Side-chain replacements in a nanobody against phosphohistidine phosphatase SixA

The starting design was a 125-residue nanobody that sat with CDR2 along a strand of its target, the phosphohistidine phosphatase SixA from a Nitrospirota bacterium, and CDR3 against the neighbouring loops and helix. All structures and binding outcomes here came from computational prediction, and none was measured.

Target sequence: MLFLIQHGEAMSEAEHPERPLTPRGRAEVQYVAELLARSSMPRPRDIWHSGKRRAAETAHIMTQALAPAASVQAVEGLMPNDDVQPMAHRLCRASDDLMIVGHLPFLSRLTSLLVAGQEEPALVRFRMGGVVALDRENERWVIVAVVTPELVRLDM

Starting nanobody: QVQLVESGGGSVQAGGSLRLSCAASGSTDDIEVYGWFRQAPGKEREGVAALLTEYGSTYYADSVKGRFTVSLDNAKNTVYLQMNSLKPEDTALYYCAANLKWVTFPPKPSSYDYWGQGTQVTVSA

Here is the predicted structure of the unmutated complex.
């Protein structure tokens, strides 16, 4: 199982140069993580992120709430405008459950490449703090769930 | 101020293992990230591994992924680099580094303010 998550809402660069998550962004990621933790979906053994502060903080929330035993790593090639082909190739050889915390347009292009064999058009709408779950069945990648903060927040 | 002292270098045959240590002293509670770098003769210093102290997430260069493991013992303020399945290409002077502010990955030497003196690792064929 592959989980692709766009980092939670982050401060603007003007607010903070390192752009940590906002209080809202932290809460939204927490809600999504708790929903996934109550589900029967597999827990990722590894969590990869881009190394941007907002991505690392999102990965941390996911680790604590969903997968406390997961290995958490900053991985090259996950920046917003990086080429998706190397990562897609790497994922086709992977066999373990994995979460990737990243950015747009990278995650949208990666999803389209894995599912439909080309980077465009977009197949799903990512939201900050939202998760797209993919599975590989019979040599094909398929989308099995899309979970967004709006779907899990009861007090909005 | 932070001071870093590396140890554990040496000579080993290809396929062997070594464990490097980096003892940190001074303002260690302020350290945001530890990094391991290496420099082979005639080459530029390159980032090998890193560890974010608050979040526990790690980074590994592609050339060492699956073979090297970075870890932190907070009680001893010591960061380790476990190096397994060593290759002659891993021969280098290995440096421990630290920074008090967030750094971008992959790690660049210019992003780290504090450095050890280095420990030599030699891997023979």
């Amino acid at each position: 199982m592959l989980f692709l998550i766009q980092h939670g809402e982050a401060m603007s660069e003007a607010e903070h140069p390192e752009r940590p998550l906002t209080p809202r962004g932290r809460a939204e990621v927490q809600y999504v993580a708790e929903l996934l933790a109550r589900s029967s979906m597999p827990r990722p053994r590894d969590i990869w992120h881009s190394g941007k502060r907002r991505a690392a903080e999102t990965a941390h929330i996911m680790t604590q709430a969903l997968a406390p035993a997961a290995s958490v790593q900053a991985v090259e090639g996950l920046m917003p405008n990086d080429d998706v082909q190397p990562m897609a190739h790497r994922l086709c050889r992977a066999s373990d459950d994995l979460m990737i915390v990243g950015h747009l347009p990278f995650l949208s292009r990666l999803t389209s490449l894995l599912v439909a064999g080309q980077e465009e058009p977009a197949l799903v709408r990512f939201r900050m703090g939202g998760v797209v779950a993919l599975d590989r069945e019979n040599e094909r990648w398929v989308i099995v769930a899309v979970v967004t903060p709006e779907l899990v927040r009861l007090d909005m | 101020q932070v001071q870093l002292v590396e140890s554990g270098g040496g000579s080993v045959q290809a396929g062997g293992s070594l464990r490097l240590s980096c003892a940190a002293s001074g303002s260690t509670d302020d350290i945001e990230v530890y990094g391991w770098f290496r420099q082979a003769p005639g080459k530029e210093r390159e980032g090998v591994a890193a560890l974010l102290t608050e979040y526990g997430s790690t980074y590994y260069a592609d050339s060492v992924k699956g073979r090297f493991t970075v870890s932190l013992d907070n009680a001893k303020n010591t960061v380790y680099l476990q190096m397994n399945s060593l290759k002659p290409e891993d021969t280098a002077l290995y440096y421990c580094a630290a920074n008090l502010k967030w750094v971008t990955f992959p790690p660049k030497p210019s992003s780290y303010d504090y450095w050890g003196q280095g420990t030599q690792v030699t891997v023979s064929a």

Numbering runs sequentially along each chain rather than by an antibody scheme. In CDR2, T58 made backbone-to-backbone hydrogen bonds with target V72 and A74, and S57 hydrogen-bonded to target H49. The binder's Y55 lay against target E57 and H60, and its Y59 against target A74 and E76, each tyrosine hydrogen-bonding to its glutamate. In CDR3, W102 nestled among target E18, K52, R53 and A56 and hydrogen-bonded to the backbone of target G51. Binder F105 rested on target G51 and A74, and binder P106 on target E76. From the framework, Y60 touched target Q73, while K65 sat near the similarly charged target R90.

1. With E54D and V103I, the predicted interaction suffered badly relative to the starting design. Binder E54 had no stable contact and V103 only grazed target G51, yet the mutant could not be placed reliably. The contacts did not explain why two conservative replacements cost so much.

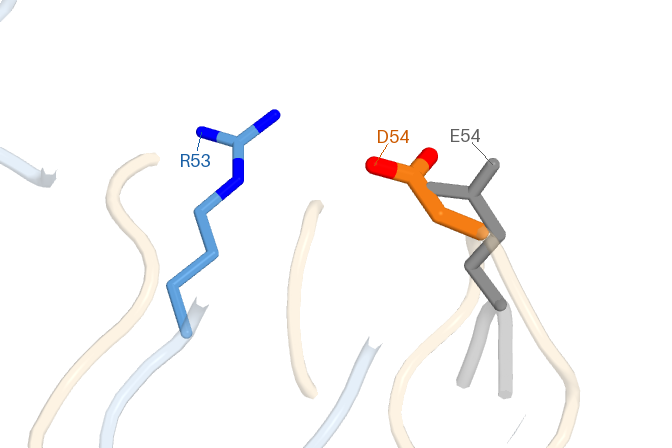
E54D near target R53, with the old side chain in gray, the new one in orange and the target's residues in blue. Here and below, any dashes link polar atoms that lie close in one sampled model; the description keeps to bonds found in a majority of the models.

2. F105Y brought a large loss of predicted affinity. The phenylalanine had lain against target G51 and A74, and the mutant had no dependable binding mode. The added hydroxyl may have been hard to accommodate there, since it needs both room and a polar partner.

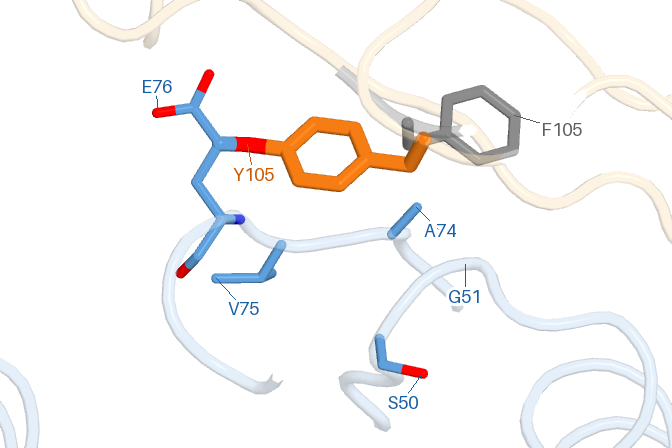
F105Y with target S50, G51, A74, V75 and E76.

3. Y55D with S57E yielded a binder predicted to grip far less firmly than the starting design. The old residues had hydrogen-bonded to target E57 and H49, and no clear pose emerged without them. Losing a ring and adding two acids near target E57 were plausible causes, though the pair could not be separated.

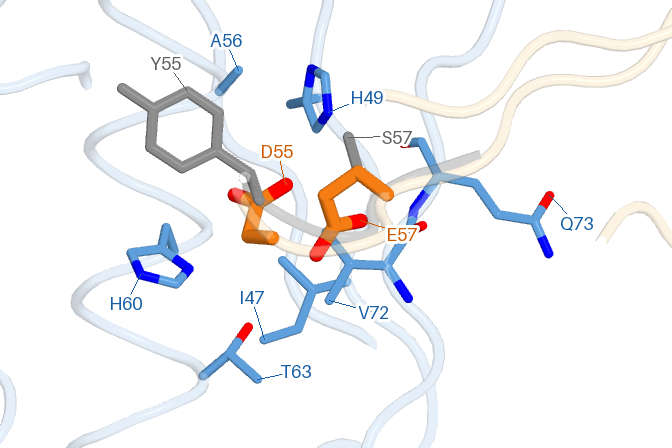
Y55D and S57E laid onto the earlier design's pose, near target H49, A56, H60 and V72.

4. After P106K, the nanobody was expected to bind much more loosely. Proline had rested against target E76, where a lysine might have formed a salt bridge, but the mutant found no settled position. Proline's rigidity may have been holding CDR3 in shape.

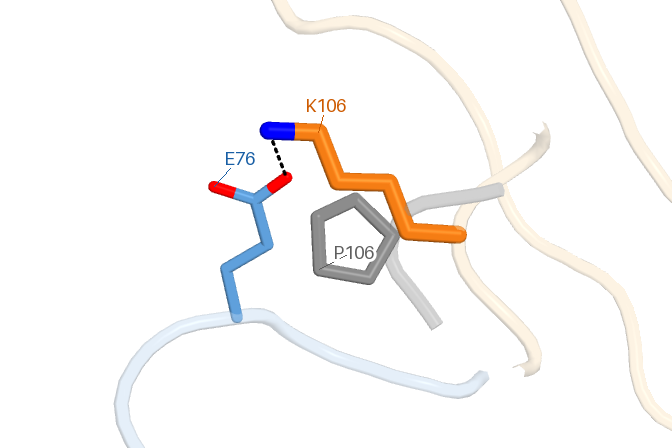
P106K beside target E76.

5. According to the prediction, the Y55F and S57R mutant bound far worse than the starting design. Both residues lost a hydroxyl, where there had been hydrogen bonds to target E57 and H49, and the complex became uncertain. A long arginine could have crowded target H49, but neither replacement was tested alone.

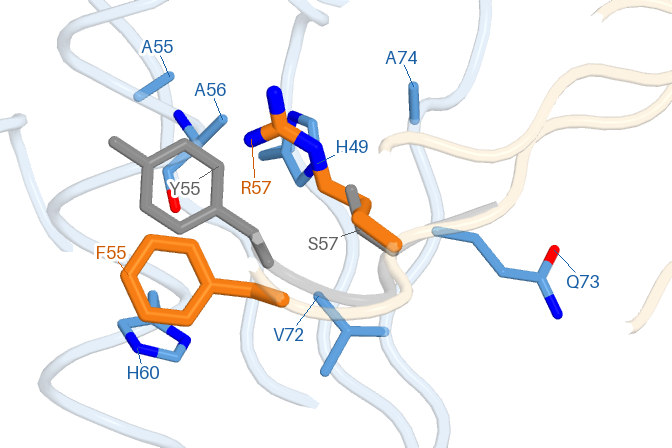
Y55F and S57R overlaid on the earlier design's pose, with target H49, A56, H60 and V72.

6. With T58M and W102R, the modelled interaction suffered severely, and no trustworthy pose remained. Binder T58 had paired with the target strand through its backbone, which methionine could in principle also do. The likelier culprit was W102R, which swapped a broad ring for a positive charge beside target K52 and R53.

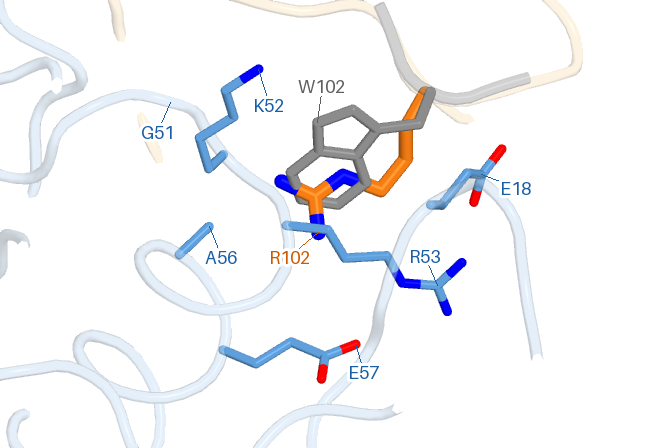
W102R laid onto the earlier design's pose, among target E18, G51, K52, R53 and A56.

7. T104E with P107S brought a large gain in predicted affinity. Neither old residue had a lasting contact. Now E104 lay against target K52 and formed a salt bridge with it, while S107 hydrogen-bonded to target E76, so two charged target residues gained suitable partners. Binder E54 also picked up a salt bridge to target R53, Y55 reached target A56, and F105 exchanged target G51 for M79, although Y59 lost its contact with target A74 and its hydrogen bond to target E76. Either replacement could have driven the gain, and both were carried forward in the best design so far.

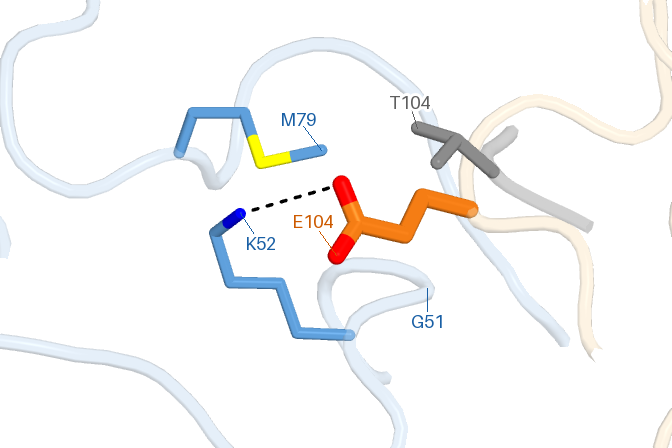
T104E with target G51, K52 and M79.

8. Y55G with S107D yielded a binder expected to grip far less firmly than the best design so far, and its placement was unresolved. Glycine removed the ring covering target A56, E57 and H60, while aspartate put a negative charge where serine had bonded to target E76. Either could have been enough.

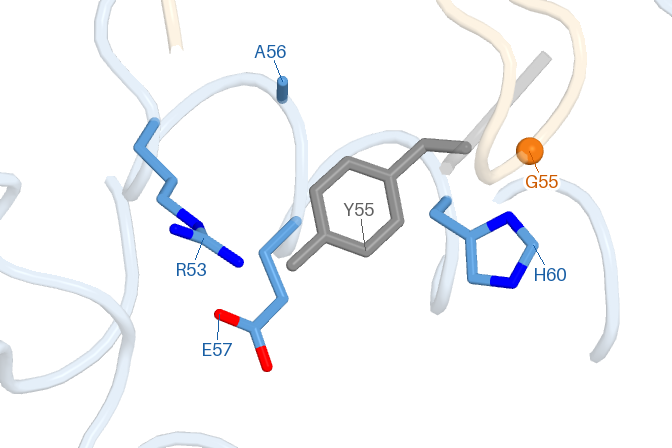
Y55G overlaid on the earlier design's pose, with target R53, A56, E57 and H60.

9. After P106F, the nanobody was predicted to bind much more loosely. By now the proline only brushed target A74, yet replacing it left no convincing pose. That suggested a role in loop shape, or too little room for a large side chain.

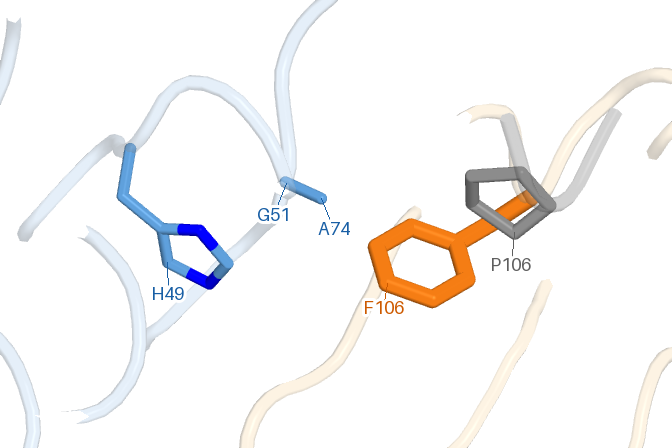
P106F near target H49, G51 and A74.

10. According to the prediction, the E54R and Y55H mutant bound about as well as the best design so far, and it was not kept. Arginine turned the salt bridge with target R53 into a meeting of like charges. Histidine still lay on target E57 and H60, though without the contact to A56 or the backbone hydrogen bond to H60. Apparently that salt bridge was dispensable and a smaller ring could serve.

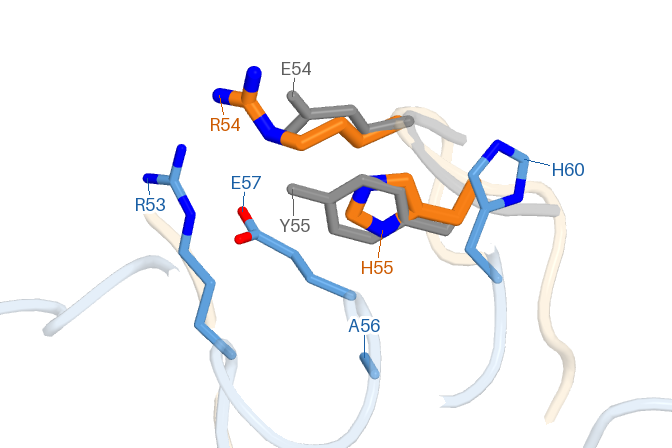
Y55H and E54R with target R53, A56, E57 and H60.

11. With S57G and K101R, the computed interaction was essentially unaffected, and neither was retained. Arginine skimmed target E18 just as lysine had. Glycine gave up serine's contacts with target H49 and V72, and the nanobody shifted. Binder T58 lost its backbone bond to target V72, Y55 moved from target A56 and H60 to R26, and Y59 took over the hydrogen bond to target H49. The new contacts may have offset the lost ones.

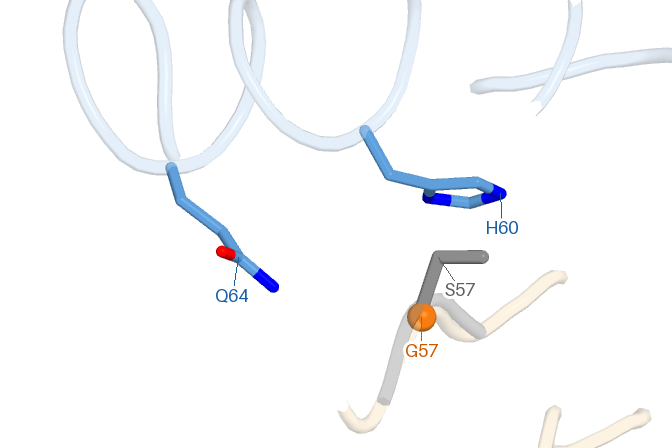
S57G near target H60 and Q64, with the old binder laid onto the new pose.

12. W102M produced a large drop in predicted affinity. Tryptophan had touched target E18, K52, R53 and A56, with hydrogen bonds to E18 and the G51 backbone, and the mutant had no well-defined pose. Methionine lacks both the flat ring and its NH donor, so hydrophobicity alone seemed insufficient here.

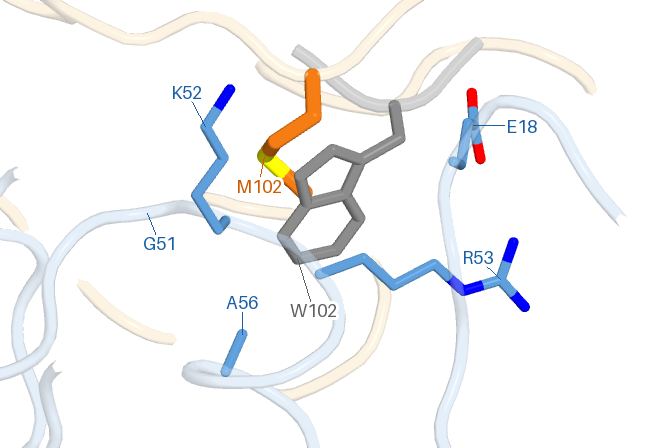
W102M among target E18, G51, K52, R53 and A56.

13. E32R yielded a binder predicted to grip more firmly than the best design so far, and it was carried forward. This CDR1 glutamate had made no regular contact, whereas arginine formed a salt bridge with target E18. Binder E104 also settled against target G51. The new attraction apparently outweighed arginine's closeness to the positive target R53.

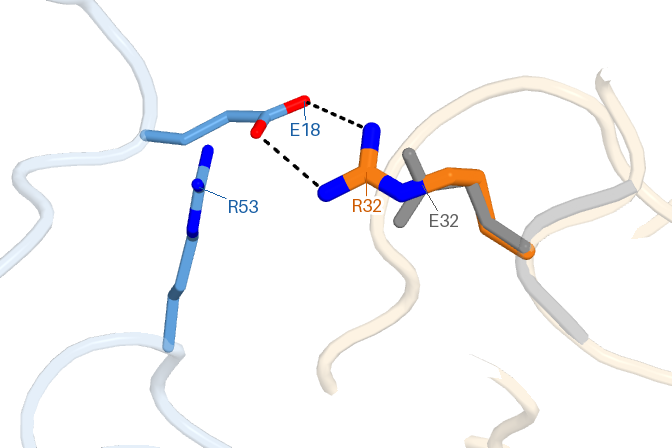
E32R with target E18 and R53.

14. After R32E and E104S, the nanobody was expected to bind far more loosely. Both salt bridges disappeared: E32 now faced the like charge of target E18, and S104 only brushed target S50, G51, K52 and M79. The loss was larger than the gain from E32R, hinting that the glutamate at binder position 104 mattered in its own right.

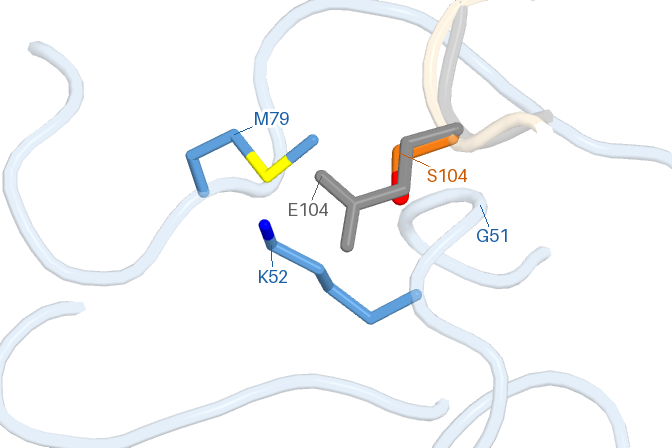
E104S beside target G51, K52 and M79.

15. According to the prediction, the P106Y mutant bound far worse than the best design so far. Tyrosine made fuller contact with target A74 than proline had, but binder E54 lost its salt bridge to target R53 and Y55 left target A56. Those more distant changes suggested that replacing the proline disturbed the wider fit.

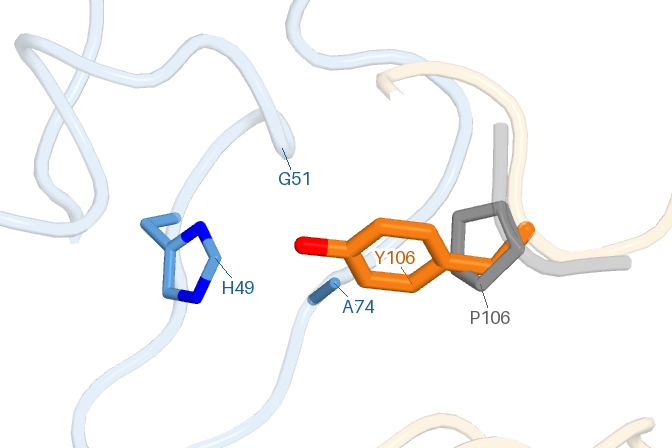
P106Y near target H49, G51 and A74.

16. With Y55H and P106Y together, the predicted interaction suffered heavily. Histidine hydrogen-bonded to target H60 but no longer covered A56 or E57. Binder Y106 touched target G51 and A74 and bonded to the G51 backbone, and binder Y59 regained its bond to target E76. Meanwhile E104 lost target G51 and E54 lost its bridge to target R53. Since P106Y alone had been so costly, it was the probable cause, despite the extra hydrogen bonds.

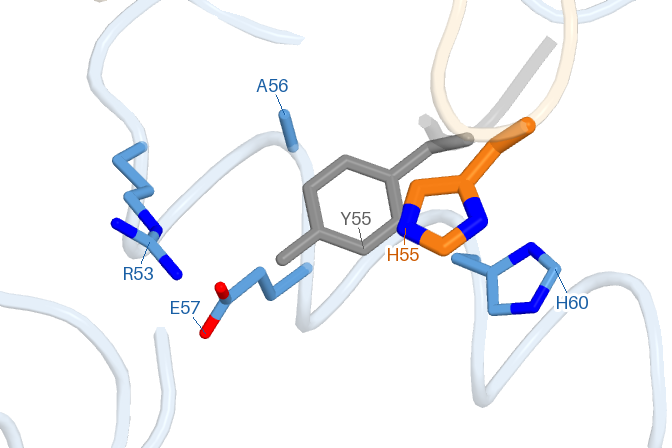
Y55H with target R53, A56, E57 and H60.

17. Y55D with F105Y led to a steep loss of predicted affinity. Aspartate kept none of the ring's contacts with the target helix, perhaps partly through repulsion by target E57. Binder Y105 left target M79 for A74 and E76 and hydrogen-bonded to the target S50 backbone. The nanobody moved, breaking T58's backbone bond to target V72. Both replacements had appeared in earlier poor mutants, so both may have contributed.

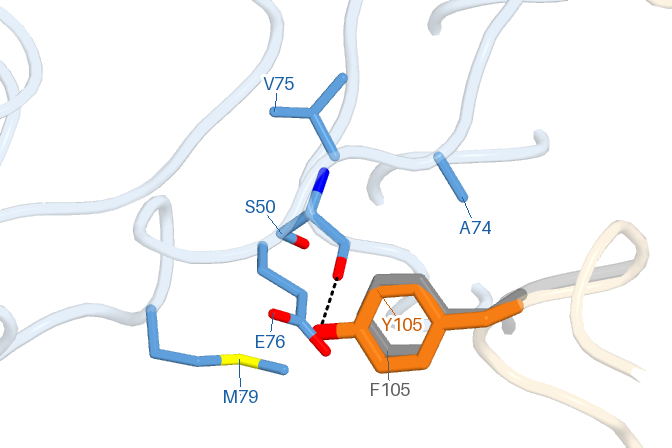
F105Y near target S50, A74, E76 and M79, with the old binder laid onto the new pose.

18. L52W with Y55F yielded a binder predicted to grip more firmly than the best design so far, and both were kept. Leucine had no persistent contact, while tryptophan reached target A74. Phenylalanine preserved the packing on target A56, E57 and H60 and bonded to H60 through its backbone, so the tyrosine hydroxyl seemed unnecessary. Binder Y59 regained target A74 and its bond to target E76, and Y60 returned to target Q73, although E54 lost its bridge to target R53 and S57 left target V72. Better burial of the small, nonpolar alanine was a plausible benefit, but neither replacement was isolated.

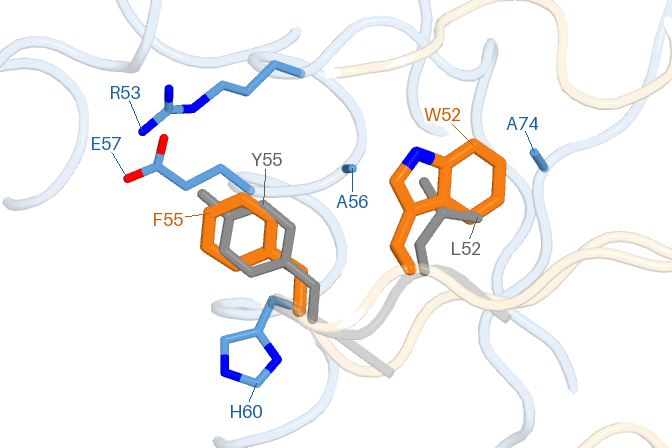
Y55F and L52W with target R53, A56, E57, H60 and A74.

That last mutant was the best design overall. It carried E32R, L52W, Y55F, T104E and P107S, had a confidently modelled interface, and was predicted to bind far better than the starting design.

Final nanobody: QVQLVESGGGSVQAGGSLRLSCAASGSTDDIRVYGWFRQAPGKEREGVAALWTEFGSTYYADSVKGRFTVSLDNAKNTVYLQMNSLKPEDTALYYCAANLKWVEFPSKPSSYDYWGQGTQVTVSA

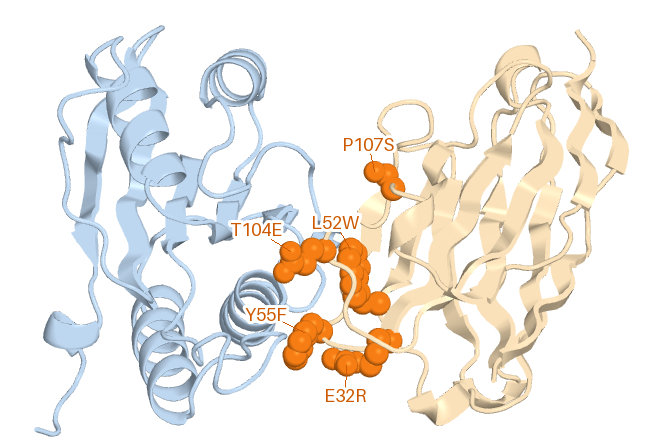
The whole final complex, with the target in pale blue, the binder in pale orange and side chains that differ from the start as orange spheres.

Against this target, the predictions favored an aromatic core with well-matched polar residues around it. The core was binder W102 among target E18, G51, K52, R53 and A56, a ring at binder position 55 on the helix bearing target E57 and H60, and F105 on target M79. Alongside it, T58 paired its backbone with target V72 and A74, while W52 and Y59 covered target A74. Around the core, the favored residues were arginine at 32 for target E18, glutamate at 104 for target K52, serine at 107 for target E76, a small residue at 57 near target H49, and proline at 106.

The clearest things to avoid, judging from single replacements, were giving up binder W102, putting a large side chain in place of P106, and adding a hydroxyl to F105. Paired replacements also argued, less directly, against glycine or aspartate at binder position 55, long charged residues at 57, and an acid at 107. Extra local contacts did not improve predicted binding when they came at the expense of the CDR3 proline at 106.